Interviewer: The target is a DUF4157 domain-containing protein from Chitinophagaceae: MKISIKERSLIAWIATLFLKQKKVAIVTCNIIHLWNTGKEEFLENKKWLQHELVHVLQYREHGCFKFMALYLWESLKKGYHRNKFEEEARLYENESALSSLVQVK

The starting binder is a nanobody, numbered sequentially along its chain: QGQLVESGGGLVQPGGSLRLSCADAGDGIDFDNAAWYRQAPGKERELVARIDNDGDTDYADFVKGRFTISRDNAKSTLYLQMNSLKPEDTAMYYCARLDYKGFLRIYWGQGTRVTVSA

Folding the sequences together gives this model.
């Protein structure tokens, strides 16, 4: 599985408007989009990296566009914090094996 | 029951070779995202090699071309071929695999001991 990081991403910038945060990482398919943080800074933050890697795996499991729809539906039903896909990502934030098993090139 | 079992460890002389195997005793599984780790006494567990679903491999710097990770999904087995072994390679070796069928799971083996000594 090939995972790309895109710095200064327009998609991530748009996400800052909805999340009301200055630093954002957001996943589409196999791309981790960053705004107001660099690739090196992001990769050093293992908790954050492992959170976003779970989303990459979720995209792979469900299919890229299907997962986008599932995620949005879940957020509409339960909000961001209680979205089951976010709960799963938070569960693995401290799992150091995840960033070793699923490496970003 | 979903437990990975490593084998092939043992005592070997410097410069020798070992082939480690990792399998599930149960049903056929895949190793589409899998890795070998090692832990020497008093040290943290460290990545040795990984293999992904595309067959791409990555190795820790200390491997320096001496080890090769591979898999045979038809036999549900992950391998680590270890050549030109050094005393520094003495450690407990663990396999791990990632599975995502409805929910993310990481499976670990119990480990196999590799001792490299004259």
């Amino acid at each position: 599985m090939k995972i790309s990081i895109k710095e200064r991403s327009l998609i991530a910038w748009i996400a800052t408007l909805f999340l009301k945060q200055k630093k954002v990482a957001i996943v589409t398919c196999n791309i981790i989009h960053l705004w107001n943080t660099g690739k090196e800074e992001f990769l050093e933050n293992k908790k954050w990296l492992q959170h976003e890697l779970v989303h990459v795996l979720q995209y792979r499991e469900h299919g890229c566009f299907k997962f986008m729809a599932l995620y949005l539906w879940e957020s509409l039903k339960k909000g961001y914090h209680r979205n089951k896909f976010e709960e799963e990502a938070r569960l693995y934030e401290n799992e150091s094996a995840l960033s070793s098993l699923v490496q970003v090139k | 029951q979903g437990q990975l079992v490593e084998s092939g460890g043992g005592l070997v002389q410097p410069g020798g070779s070992l082939r480690l195997s990792c399998a599930d005793a149960g049903d056929g599984i895949d190793f589409d995202n899998a890795a070998w780790y090692r832990q020497a006494p008093g040290k943290e567990r460290e990545l040795v090699a990984r293999i992904d679903n595309d067959g791409d491999t990555d190795y820790a710097d200390f491997v320096k071309g001496r080890f090769t990770i591979s898999r045979d999904n038809a036999k549900s087995t992950l391998y680590l071929q270890m050549n030109s072994l050094k005393p520094e390679d003495t450690a407990m070796y663990y396999c791990a695999r990632l599975d995502y069928k409805g929910f993310l799971r990481i499976y670990w083996g119990q480990g196999t001991r590799v001792t490299v000594s004259a």

How does it sit?

Designer: Its CDR3 lies against target helices, with binder L98, Y100 and L104 around target L57. CDR2 reaches target M1 and the stretch from S100 to Q103, while the framework meets target A97 and S100. Every structure and effect on binding here comes from computation, not experiment.

Interviewer: What do the substitutions R50I and L104M do to predicted binding?

Designer: Decline. Binder R50 hydrogen-bonds to the target backbone, and L104 rests against target L57, Y92 and L98. The variant cannot be placed reliably, so the cause is unclear.

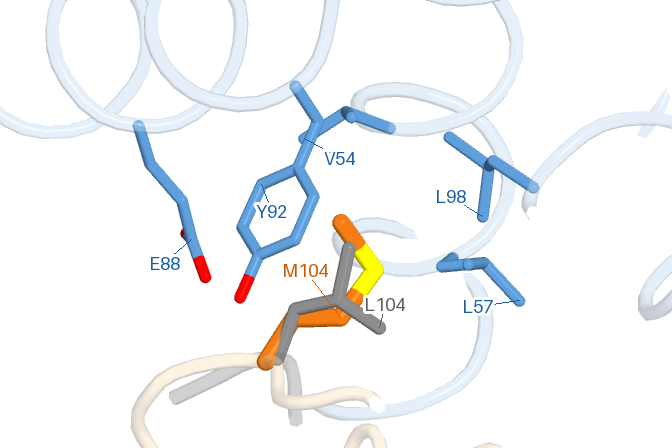
L104M near target V54, L57, E88, Y92 and L98, with the old side chain gray, the new one orange and target residues blue. The close-ups each come from a single predicted structure, whose polar contacts are dashed; the description keeps to bonds found in a majority of the models.

Interviewer: Would N53D with A96V be a step backward?

Designer: No, a predicted step forward, and the new baseline. Binder D53 keeps the contacts with target M1 and adds a salt bridge to target R60. Valine packs against target L101, which alanine only grazes. Either could explain the gain.

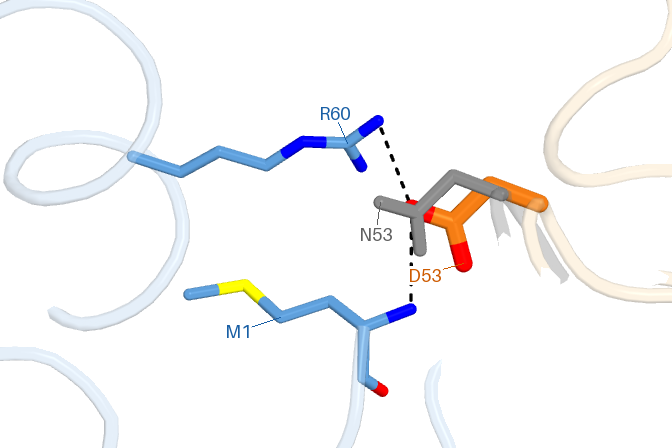
N53D beside target M1 and R60.

Interviewer: What would you expect from D53S with F103M?

Designer: Much weaker binding, likely. Serine lacks the charge to pair with target R60, while binder F103 only brushes target E88 beforehand. The salt bridge is a suspect, but there is no dependable model of the variant.

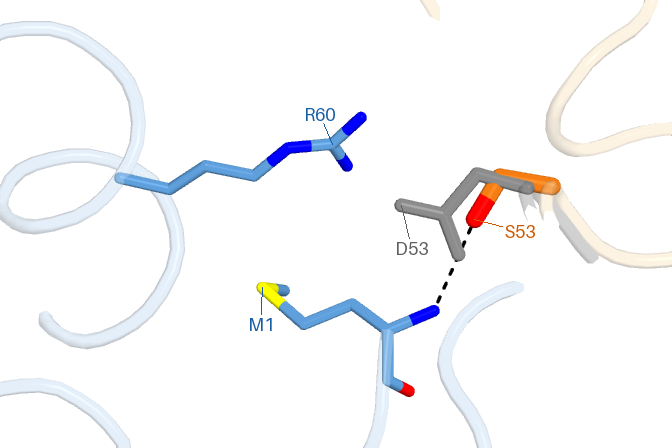
D53S beside target M1 and R60.

Interviewer: A verdict on T57I?

Designer: Improvement, as predicted binding goes, so it joins the baseline. Neither side chain at this CDR2 position touches the target steadily, so contacts don't explain it.

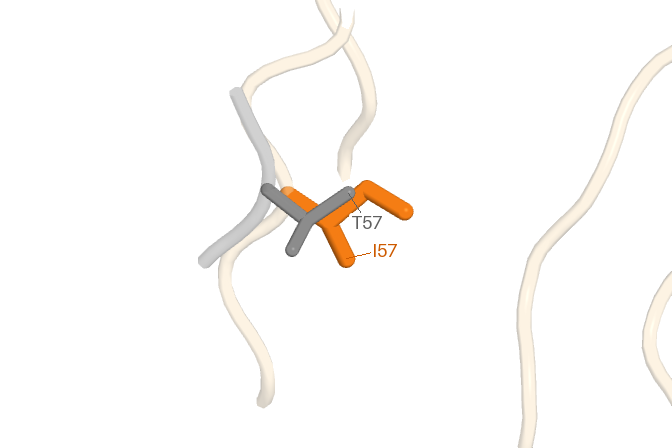
T57I, with no target residue close enough to draw.

Interviewer: Would V96F with Y100E set the binder back?

Designer: Yes, predicted binding worsens greatly, and no reliable placement emerges. Phenylalanine may crowd target L101 where valine fits, and glutamate may suit the nonpolar target L57 less than tyrosine does.

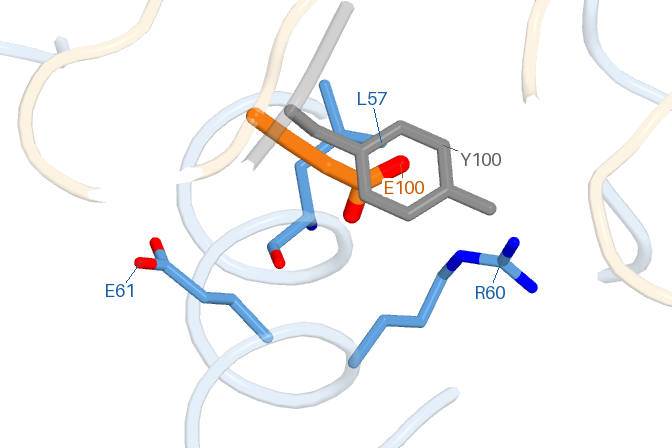
Y100E near target L57, R60 and E61.

Interviewer: What should F103G with L104V do?

Designer: Expect stronger binding; both carry forward. Glycine gives up the ring's packing against target E88. Valine now touches that residue, loses target L98, and keeps the backbone hydrogen bonds to target E88 and Y92. Binder Y100 gains a hydrogen bond to target R60. Perhaps the slimmer loop settles better.

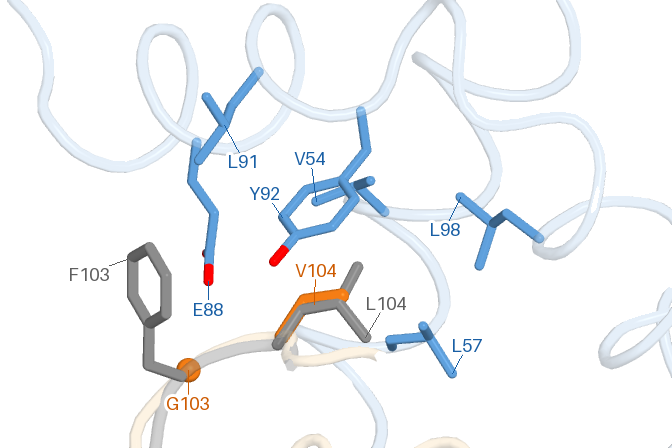
L104V and F103G near target V54, L57, E88, L91, Y92 and L98.

Interviewer: Sum up L98I with I106L.

Designer: A predicted decline. Binder residue 98 goes from packing against target L57 to skimming it, while residue 106 trades target L98 for A97 and L101. These side chains are isomers, so shape seems to matter.

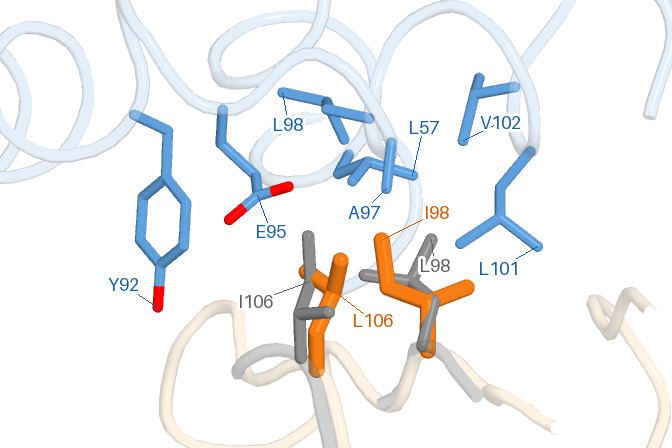
I106L and L98I near target L57, Y92, E95, A97, L98 and L101.

Interviewer: Is K101Y a step backward?

Designer: More like standing still, in the prediction. Tyrosine leans on target E61, which lysine hardly reaches, but the extra CDR3 contact brings no clear benefit. The baseline keeps lysine.

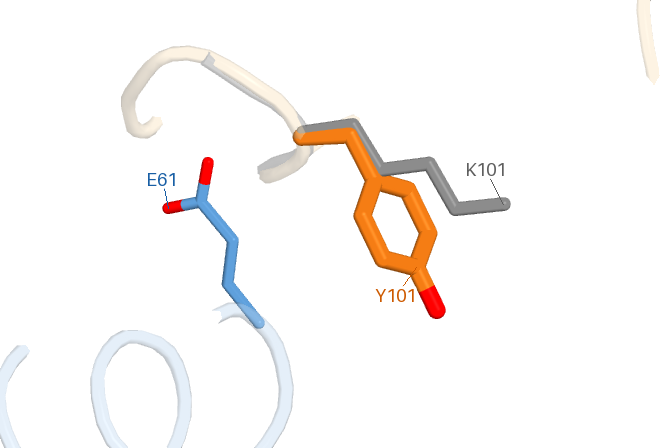
K101Y beside target E61.

Interviewer: What do you expect of D53E with D58G?

Designer: Weaker binding, probably. Glutamate keeps the charge but loses the salt bridge to target R60 and the hydrogen bond to target M1, suggesting that length matters. Glycine drops a faint contact with target Q103 and may contribute too.

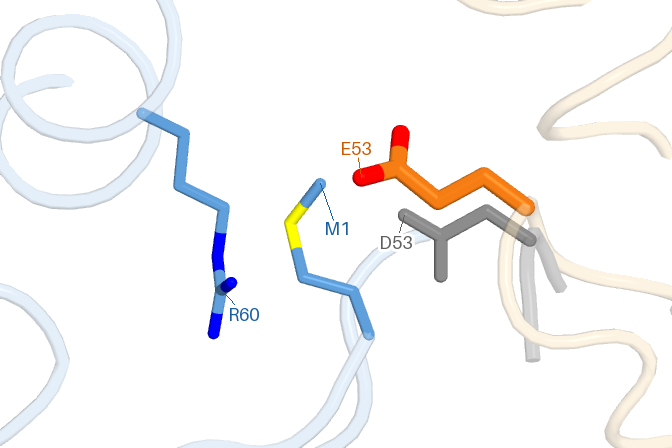
D53E beside target M1 and R60.

Interviewer: And A34F?

Designer: Decline, by the computation. This CDR1 alanine grazes target L101, whereas the ring finds no steady partner. Binder D53 loses target M1 and binder Y37 loses target A97, so the bulk may shift the binder.

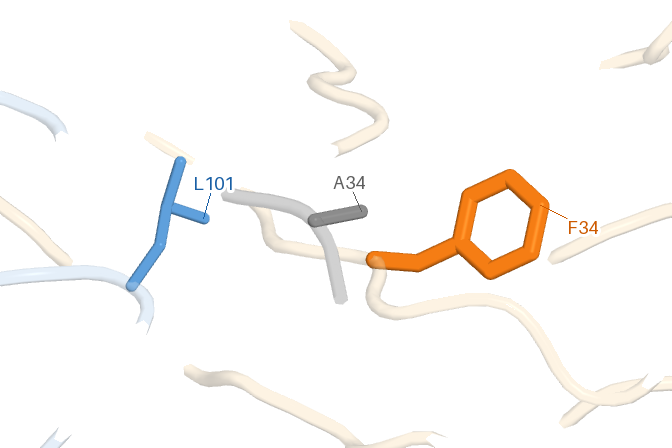
A34F near target L101.

Interviewer: Would D58E with V96L lose ground?

Designer: Yes, predicted binding is far worse. Locally little changes: residue 58 still brushes target Q103, and residue 96 still meets target L101. But framework contacts rearrange and binder D53 loses its hydrogen bond to target M1, possibly to accommodate a longer side chain.

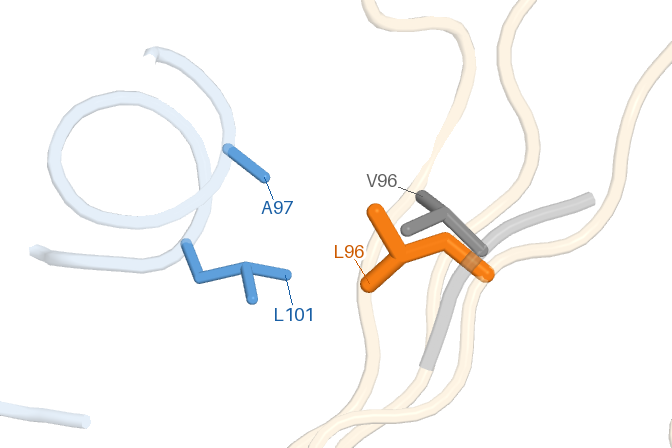
V96L near target A97 and L101.

Interviewer: What would R50Q do?

Designer: Expect roughly unchanged binding, so arginine stays. Glutamine still touches target Q103 but loses the hydrogen bond to target L101. New links from binder D56 to target K105 and binder D58 to target Q103 may compensate.

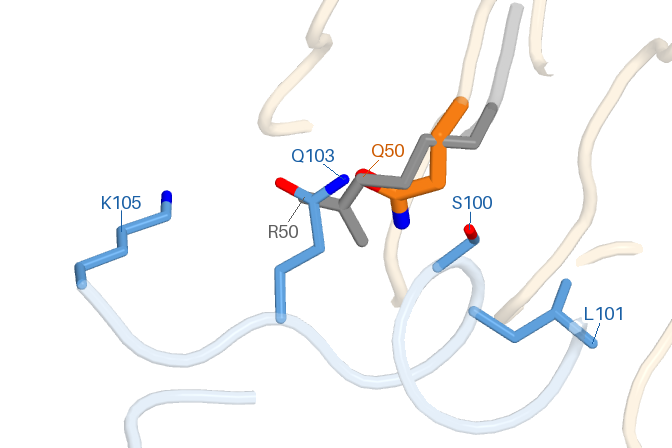
R50Q near target S100, L101, Q103 and K105.

Interviewer: Your brief verdict on Y100E with G103H?

Designer: A steep predicted decline. Tyrosine spans target M1, L57, R60 and E61; glutamate packs only against L57, though it forms a salt bridge with R60. Histidine, like glycine, makes little contact. Lost ring packing is plausible as the cause, but this trial doesn't isolate it.

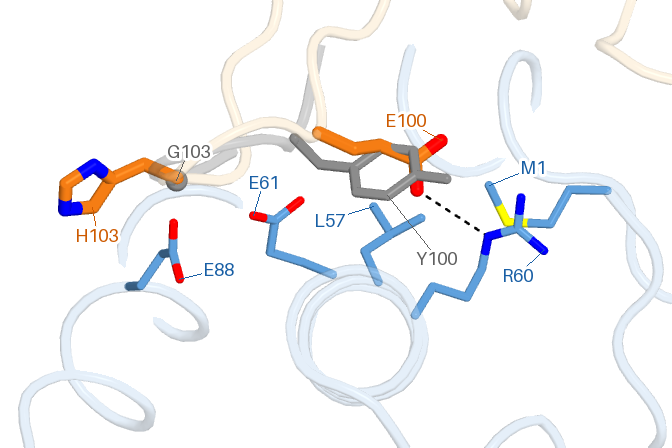
Y100E and G103H near target M1, L57, R60, E61 and E88.

Interviewer: Is I106L alone a step backward?

Designer: No, predicted binding holds level, and isoleucine stays. Leucine keeps target E95 but loses target Y92 and L98. The binder's own L98 picks up the latter, perhaps offsetting the loss.

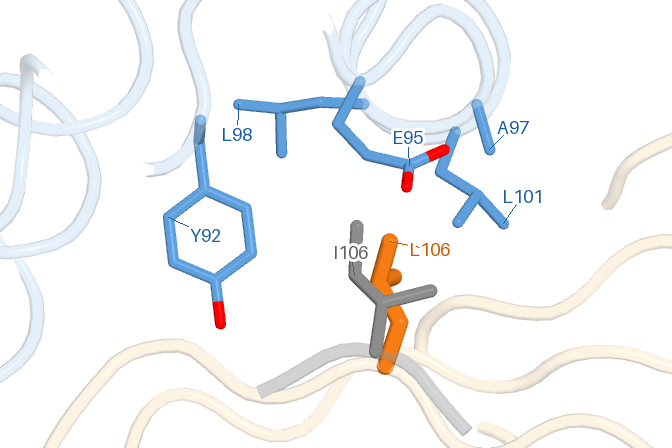
I106L near target Y92, E95, A97, L98 and L101.

Interviewer: What would you expect from D58Y with V104F?

Designer: Much weaker binding, likely. Phenylalanine reaches target V54, but its backbone bonds to target E61 instead of E88 and Y92, as though the ring displaces the loop. Tyrosine also loses aspartate's light touch on target Q103.

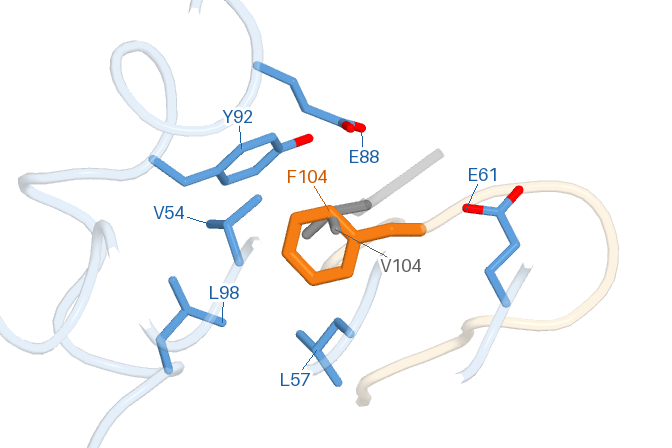
V104F near target V54, L57, E61, E88, Y92 and L98.

Interviewer: Briefly, Y100L with V104L?

Designer: A large predicted decline. Binder residue 100 retains only target L57, losing its wider packing and its hydrogen bond to target R60. Leucine at 104 preserves both backbone bonds, so I suspect the missing tyrosine, without ruling out the other substitution.

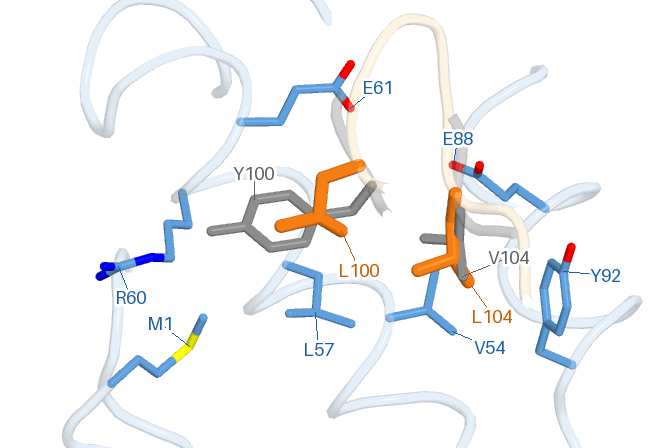
V104L and Y100L near target M1, V54, L57, R60, E61, E88 and Y92.

Interviewer: Would L98I alone be a setback?

Designer: Yes, modelled binding worsens. The side chain leaves target L57 for target A97, L98 and L101, and binder Y37 and L47 lose target S100. Branching nearer the backbone may alter the seating, which could also explain the earlier result with I106L.

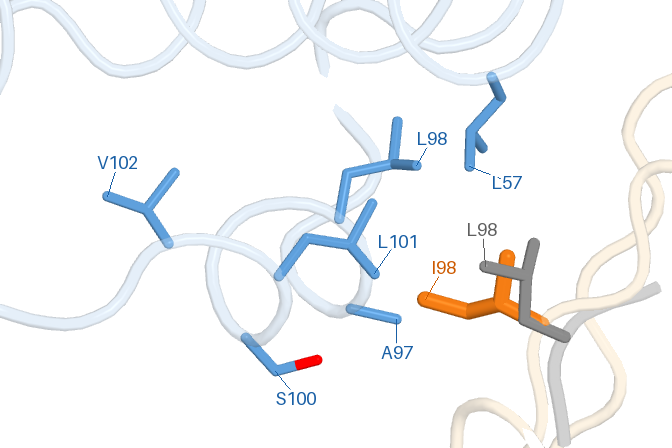
Binder L98I near target L57, A97, L98, S100, L101 and V102.

Interviewer: What should D58S with G103E do?

Designer: Expect about the same binding; neither is kept. Serine turns a faint contact with target Q103 into a hydrogen bond, while glutamate puts a negative charge near target E88, where glycine has none. The effects may cancel.

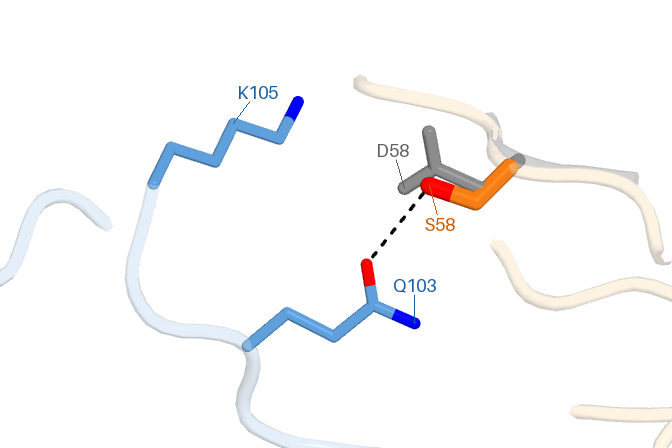
D58S near target Q103 and K105.

Interviewer: Sum up D52F with G102H.

Designer: A sharp predicted decline. Binder residue 52 swaps its hydrogen bond to target M1 for packing along target L101 to Q103, and residue 102 loses its backbone bond to target E61. Binder L47 and R50 lose contacts too, suggesting a wider disturbance.

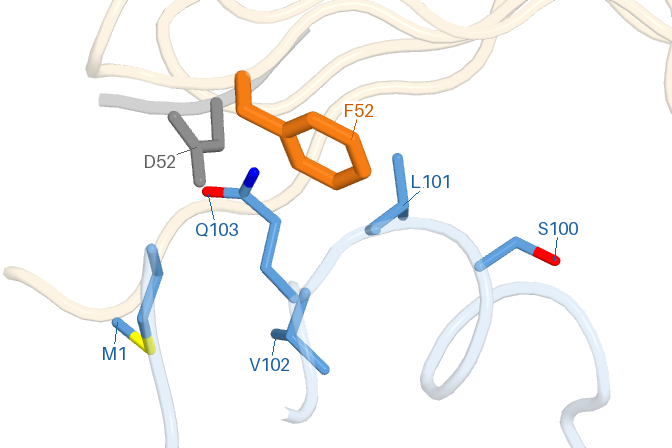
D52F near target M1, S100, L101, V102 and Q103.

Interviewer: Which design ranks highest overall?

Designer: The one carrying N53D, T57I, A96V, F103G and L104V, with a confidently modelled interface and far better predicted binding than the start: QGQLVESGGGLVQPGGSLRLSCADAGDGIDFDNAAWYRQAPGKERELVARIDDDGDIDYADFVKGRFTISRDNAKSTLYLQMNSLKPEDTAMYYCVRLDYKGGVRIYWGQGTRVTVSA

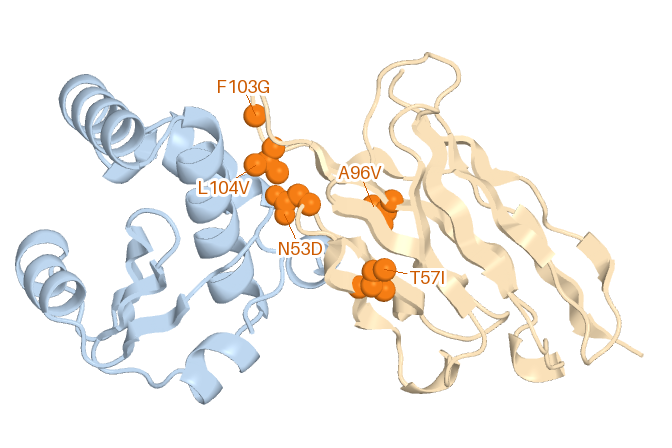
The whole final complex, with the target pale blue, the binder pale orange and side chains that differ from the start as orange spheres.

Interviewer: So what does this target want from a binder?

Designer: The predictions favor a closely fitted CDR3: valine at 96 against target L101, leucine at 98 against target L57, and tyrosine at 100 across target M1, L57, R60 and E61. Binder G102 and V104 supply backbone hydrogen bonds to target E61, E88 and Y92, with glycine between them.

In CDR2, they favor short acidic side chains, with binder D52, D53 and D54 holding target M1, and binder D53 and D56 pairing with target R60 and K2 respectively. Isoleucine at binder 57 helps for unexplained reasons. Framework Y37, L47 and W108 cover target A97 and S100.

Binder positions 50, 101 and 106 tolerate some change. The predictions argue against isoleucine at 98 and a ring at 34. Less certainly, because the substitutions come in pairs, they also argue against replacing binder D53 or Y100 and against adding bulk at 52, 96, 102 or 104.